User: The target is large ribosomal subunit protein bL17 from Deinococcus geothermalis.

Target sequence: MRHGKAGRKLNRNSSARVALARAQATALLREGRIQTTLTKAKELRPYVEKLITTAKGGDLHARRLIARDIHDKDVVRKVMNEVAPRYAERQGGYTRILRVGTRRGDGVTMALIELV

Starting minibinder: SLEAELERVLDELDAYLLKVQNRITELIALIEKNPDPDGPANQEYDRVVAEMKVRMGGLEARIDELEALIAAQ

Structure prediction before any mutation:
């Protein structure tokens, strides 16, 4: 049985995959677009779109939920005040993925994911 | 004590997680400003992600070990 605090237990159970996803989502929401692999862009899309949908609630509860994943306070504010309101009348489909070629080092397909 | 060591390792994991997420976020922004998939910012990004996987794996394994030792008391 684990003896850690619930909050610490949640942080301790974060995997490298979750850490990467949070960093990518933060960057996408801050910059409006990012380049990553096609596989990672496809994985990122539902995660980021759920964050945007959650933020559309517009209240303190919604902000707290976003802050669990987006640790940069300026990005949380941008999501709540700029990004989510932009999509108030849309149900999903807030991002698009474009293939942008093949990386020479490992041959992987690169993609651009961006807010629409 | 084992519990004190576990707390120290949990604190280390939390600190490293925040630090590495911030660094990865910065590298993604640099890549976006000069998108060269074979460039130095992409190379550093891959290196940092690989290092993160190793370091977090080690800390998580140590945490599991300490929890098992505490449970055996």
């Amino acid at each position: 049985m684990r003896h850690g605090k619930a909050g610490r237990k949640l942080n301790r159970n974060s995997s490298a995959r979750v850490a990467l996803a949070r960093a990518q989502a933060t960057a996408l929401l801050r910059e409006g677009r990012i380049q990553t692999t096609l596989t990672k862009a496809k994985e990122l899309r539902p995660y980021v779109e759920k964050l945007i949908t959650t933020a559309k609630g517009g209240d303190l509860h919604a902000r707290r939920l976003i802050a669990r994943d987006i640790h940069d306070k300026d990005v949380v504010r941008k999501v709540m005040n700029e990004v989510a309101p932009r999509y108030a009348e849309r149900q999903g489909g807030y991002t698009r993925i474009l293939r942008v070629g093949t990386r020479r080092g490992d041959g992987v397909t690169m993609a651009l994911i961006e807010l629409v | 004590s084992l519990e004190a060591e576990l707390e120290r390792v949990l604190d280390e994991l939390d600190a490293y997680l925040l630090k590495v997420q911030n660094r990865i976020t910065e590298l993604i922004a640099l890549i976006e400003k000069n998108p060269d998939p074979d460039g130095p910012a992409n190379q550093e990004y891959d290196r940092v992600v690989a290092e993160m996987k190793v370091r977090m794996g080690g800390l998580e394994a140590r945490i599991d070990e300490l929890e098992a030792l505490i449970a055996a008391q």

Advisor: All structures and effects described here are a model's predictions, plausible but untested by experiment.

User: What does the binder substitution E67R do?

Advisor: Glu67, on the binder's second helix, forms a salt bridge with the target's Arg12. Reversing its charge is expected to hurt, so the starting sequence remains the working design. The variant cannot be placed reliably on the target, perhaps because an attraction to Arg12 has become a repulsion.

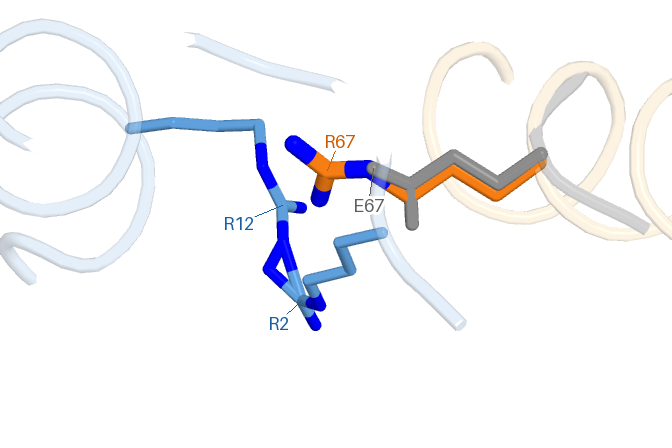
E67R overlaid on the earlier design's pose near target Arg2 and Arg12, with the old side chain gray, the new one orange and target residues blue. Only one of the repeated predictions is pictured each time, with dashes for its possible hydrogen bonds; some don't hold up in repeat predictions, and the text doesn't count them.

User: What about E60N, on the same helix?

Advisor: Glu60 only grazes target Arg12 and Ser15. With asparagine, the design is less likely to bind, by the model, and the substitution is dropped. The binding pose becomes uncertain. Negative charge may matter here even without close contact.

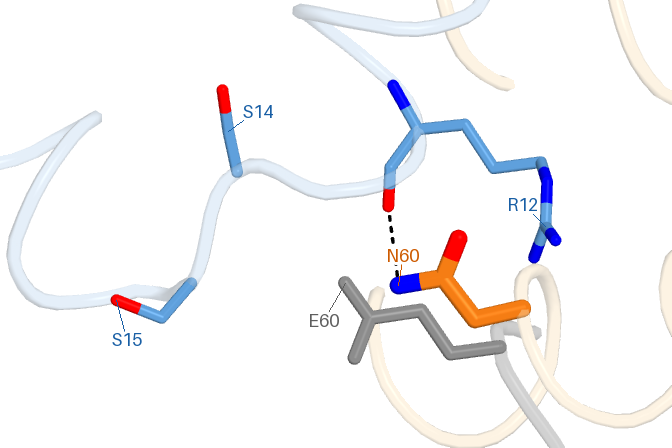
E60N beside target Arg12, Ser14 and Ser15.

User: How does Y45M fare?

Advisor: Tyr45, also on the second helix, rests against target Leu20. Methionine leaves predicted binding about the same, so tyrosine stays. Met45 finds no lasting partner. Binder Leu18 and Thr25 also lose contacts, while binder Pro37 gains one with target Met110, which may partly compensate.

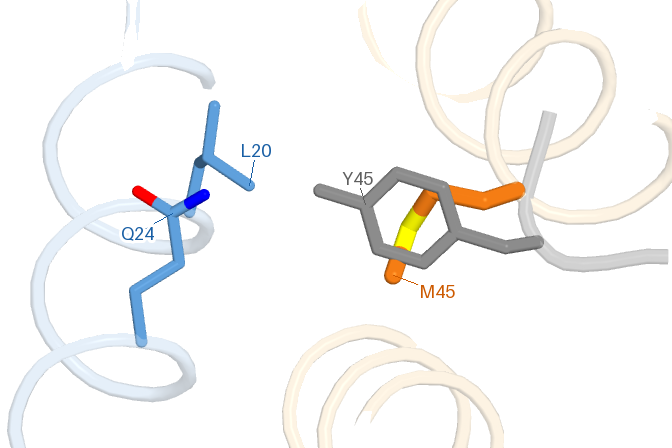
Y45M with target Leu20 and Gln24.

User: And D14S, on the binder's first helix?

Advisor: Asp14 brushes target Arg8. Serine is expected to hurt and is not kept. No dependable pose emerges, so contacts cannot explain the result, though a lost attraction to this arginine-rich stretch of the target is plausible.

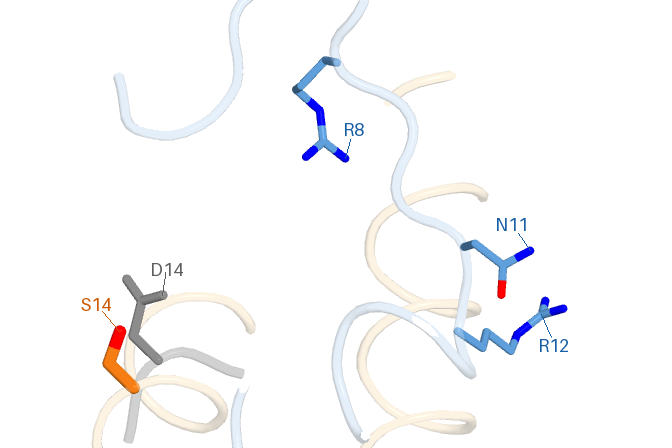
D14S near target Arg8, Asn11 and Arg12.

User: What happens with T25D?

Advisor: Thr25, on the first helix, hydrogen-bonds to the backbone of target Ala23 and lies against target Thr26 and Ala27. By the model, aspartate makes binding far less likely, and the working design is unchanged. The variant has no clear placement. A carboxylate is costly to pull out of water, and this largely nonpolar patch probably offers little in return.

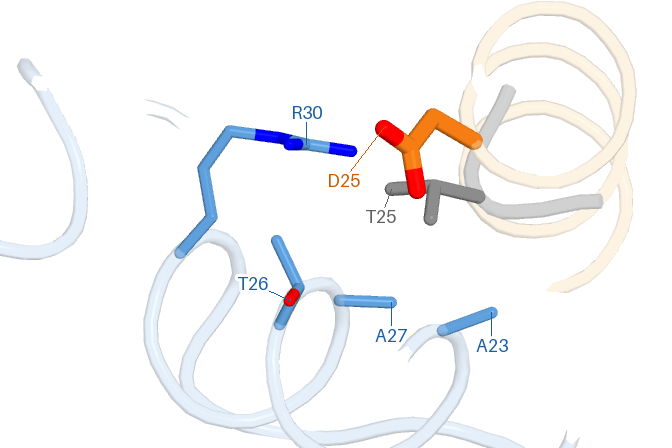
T25D overlaid on the earlier design's pose, with target Ala23, Thr26, Ala27 and Arg30.

User: What does E32N do?

Advisor: Glu32, near the end of the first helix, leans on target Arg33, forms a salt bridge with it and hydrogen-bonds to the backbone of target Gln35. This substitution is expected to help greatly, and it enters the working design. Asn32 still lies against Arg33 but now hydrogen-bonds to that residue's backbone. A short amide, able to donate and accept hydrogen bonds, may suit this target strand well enough to outweigh the lost salt bridge.

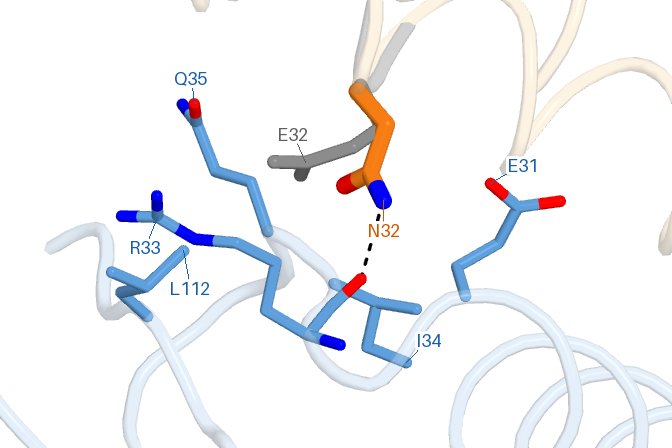
E32N with target Glu31, Arg33, Ile34 and Gln35.

User: With Asn32 in place, what about L13K?

Advisor: Leu13, on the first helix, makes glancing contact with target Ser15. The model rates the lysine variant less likely to bind, so leucine stays. Lys13 holds no stable contact, binder Leu18 loses target His71, and binder Gln21 loses target Arg22. Added positive charge near a basic surface may nudge the helix out of place.

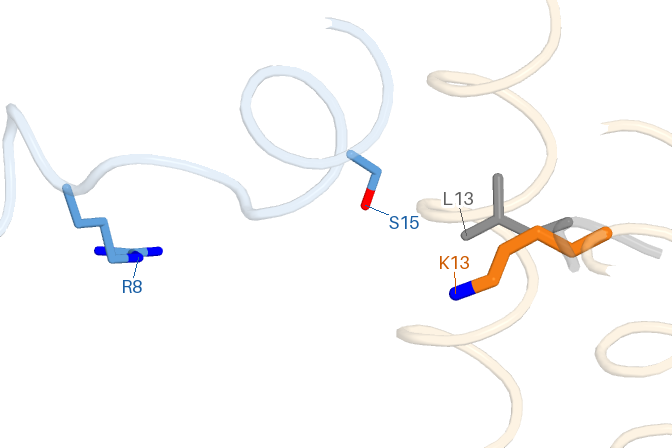
L13K near target Arg8 and Ser15.

User: How does L10E compare?

Advisor: The binder's Leu10, early in the first helix, has no consistent contact with the target. Glutamate is expected to make little difference and is not adopted. It does form a salt bridge with target Lys5, but an exposed ion pair at the rim may gain little over interacting with water.

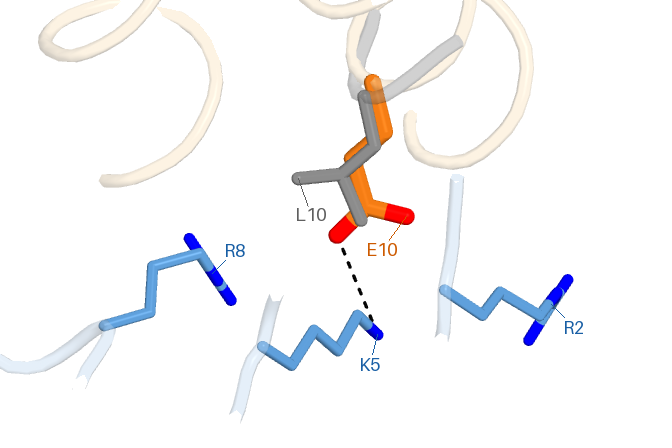
L10E with target Arg2, Lys5 and Arg8.

User: And D38E, in the loop between the binder's helices?

Advisor: Asp38 nestles against target Arg103 and Arg104 and hydrogen-bonds to the backbone of Arg104 and Gly105. Binding is about equally likely with glutamate, by the model, so Asp38 remains. Glu38 keeps only the packing against Arg104. The retained charge may matter more than the exact hydrogen bonds.

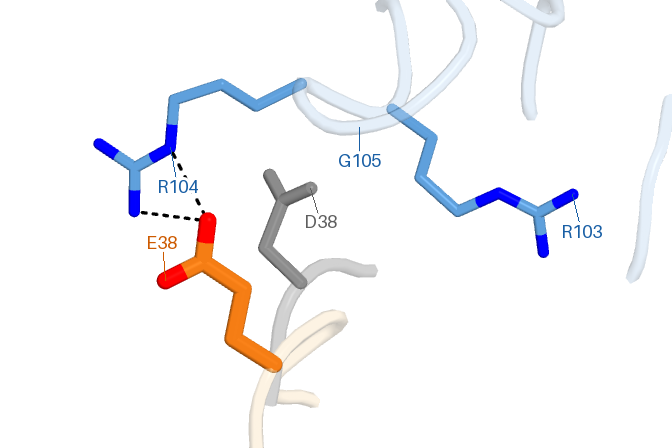
D38E beside target Arg103, Arg104 and Gly105.

User: What comes of E60D?

Advisor: In the current working design, Glu60 hydrogen-bonds to both the side chain and the backbone of target Ser15. Shortening it is expected to help, and Asp60 is carried forward. Those bonds persist, while binder Leu13 settles against Ser15 and binder Met56 reaches target Ala19. The shorter side chain may let the surfaces sit closer. Ser15 also begins a target helix, where negative charge is generally favorable, which could explain why the similarly sized but neutral asparagine fares worse in the earlier trial.

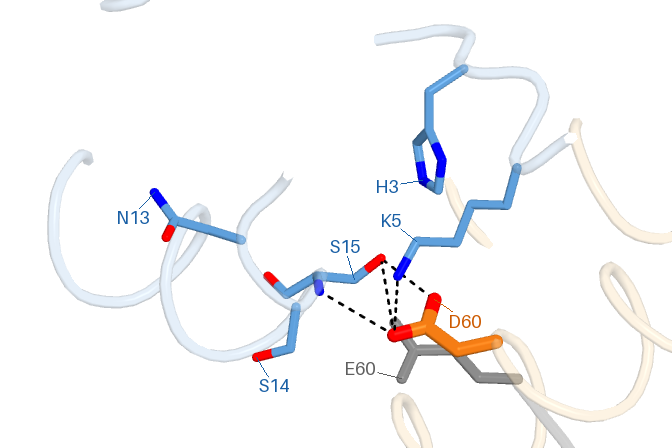
E60D with target Asn13, Ser14 and Ser15.

User: What about T25I?

Advisor: Thr25 still bonds to the backbone of target Ala23 and contacts target Thr26 and Ala27. Isoleucine makes the design more likely to bind, by the model, and joins the working design. Ile25 presses against Ala23 and Thr26. Binder Gln21 now also touches Ala23, and binder Tyr45 gains a hydrogen bond to target Gln24. Together with the aspartate trial, this suggests that the site rewards nonpolar packing more than threonine's hydrogen bond.

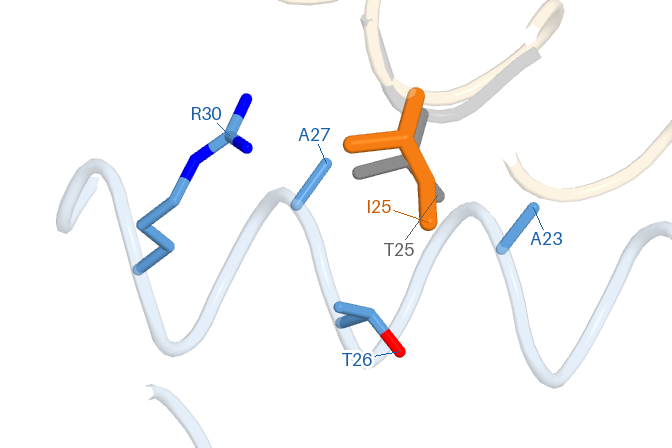
T25I with target Ala23, Thr26, Ala27 and Arg30.

User: How does L10Q turn out?

Advisor: Binder Leu10 still lacks a regular partner. Glutamine is expected neither to help nor to hurt, so leucine is retained. Gln10 merely skims target His3 and Lys5. As with glutamate, the position seems too peripheral to matter much.

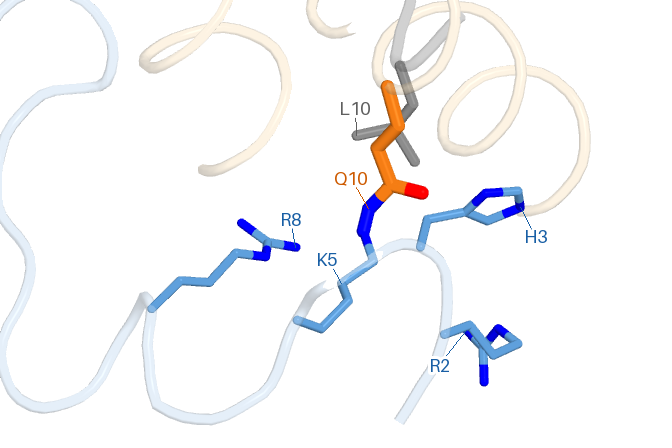
L10Q near target Arg2, His3, Lys5 and Arg8.

User: What is the effect of L17S?

Advisor: Leu17, on the first helix, now only lightly touches target Ala19, Arg22 and His71. Serine is expected to help, and the working design takes it on. Ser17 just grazes Ala19, and binder Gln21 loses its hydrogen bond to His71. These contacts do not explain the gain, although removing a bulky, poorly packed side chain might ease the fit.

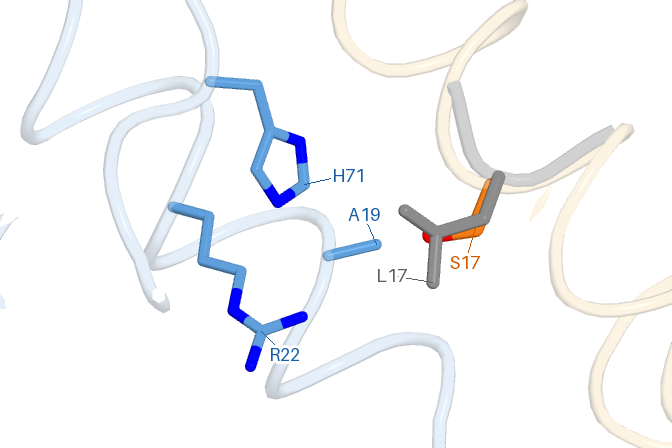
L17S with target Ala19, Arg22 and His71.

User: And I70E?

Advisor: Ile70, near the end of the second helix, has marginal contact with target Arg2. The modelled chance of binding hardly moves, and the substitution is set aside. Glu70 makes no persistent contact, which suggests that it mostly faces solvent.

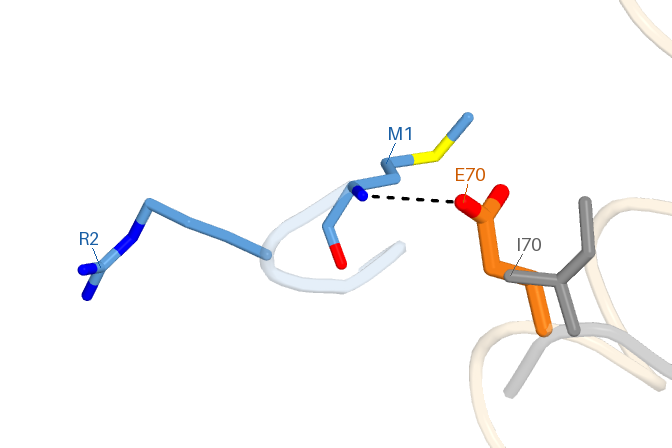
I70E near target Met1 and Arg2.

User: What does E67R do in this working design?

Advisor: Here Glu67 no longer pairs with target Arg12 and only brushes target Arg8. The variant is about as likely to bind, by the model, so Glu67 stays. Arg67 hydrogen-bonds to the backbone of target Arg8 and Lys9. Arg8 also gains packing and a backbone hydrogen bond with binder Leu10, plus a salt bridge with binder Asp11, all without a net benefit. Unlike in the first trial, there is no salt bridge at position 67 to lose, which may be why the same substitution is now tolerated.

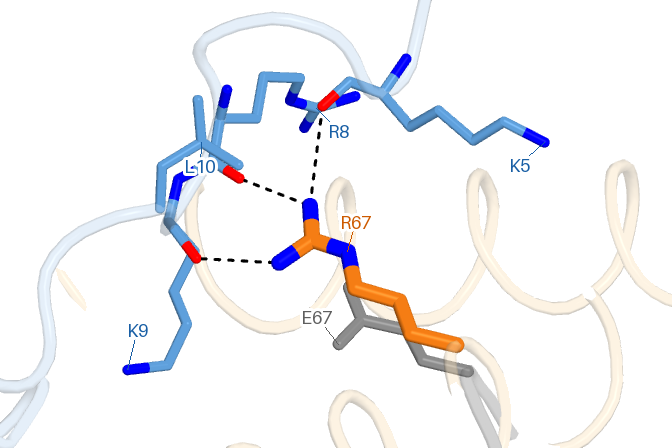
E67R with target Lys5, Arg8, Lys9 and Leu10.

User: What about A71E?

Advisor: Ala71, at the tail of the second helix, makes no sustained contact with the target. No appreciable effect is expected, and alanine is kept. Glu71 finds no partner either, probably because it lies outside the interface.

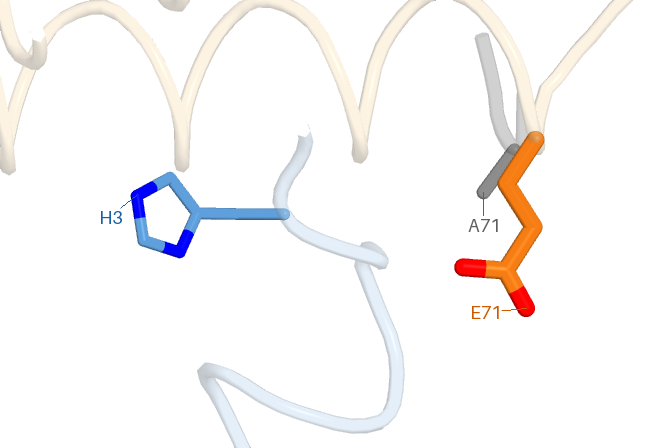
A71E with target His3.

User: Which design comes out best overall?

Advisor: The one carrying L17S, T25I, E32N and E60D. By the model, it is far more likely to bind than the starting design, and its interface is predicted with confidence.

Final sequence: SLEAELERVLDELDAYSLKVQNRIIELIALINKNPDPDGPANQEYDRVVAEMKVRMGGLDARIDELEALIAAQ

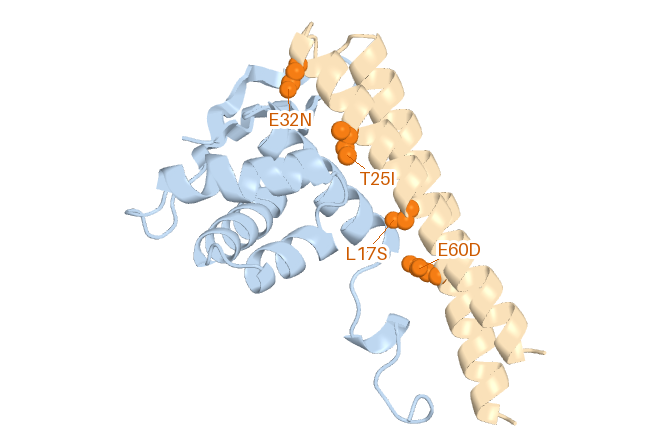
The whole final complex, with the target pale blue, the binder pale orange and the side chains that differ from the start as orange spheres.

User: What does this target want from a binder?

Advisor: The predictions favor a largely nonpolar center against the target helix that runs from Ser15 past Ala27. The binder supplies it through Ile24, Ile25, Ile28, Met52 and Met56, with Gln21 packing alongside and Tyr45 hydrogen-bonding to target Gln24. Position 25 does best with a hydrophobic side chain, while position 17 prefers small, polar serine to leucine.

On either side, they favor short polar residues that reach the target's backbone: a neutral amide at binder position 32 for target Arg33, and a carboxylate at position 60 for target Ser15. Binder Asp38 and Asp46 complement the target's basic patch at Arg103 and Arg104, though Asp46, like much of the center, is never varied.

The predictions argue against burying an acid at binder position 25, putting lysine at 13, or removing the acids at 14 and 60. Reversing the charge at 67 looks harmful when it breaks a salt bridge. The substitutions tried at 10, 70 and 71 change little, so extra contacts at the rim should not be assumed to improve predicted binding.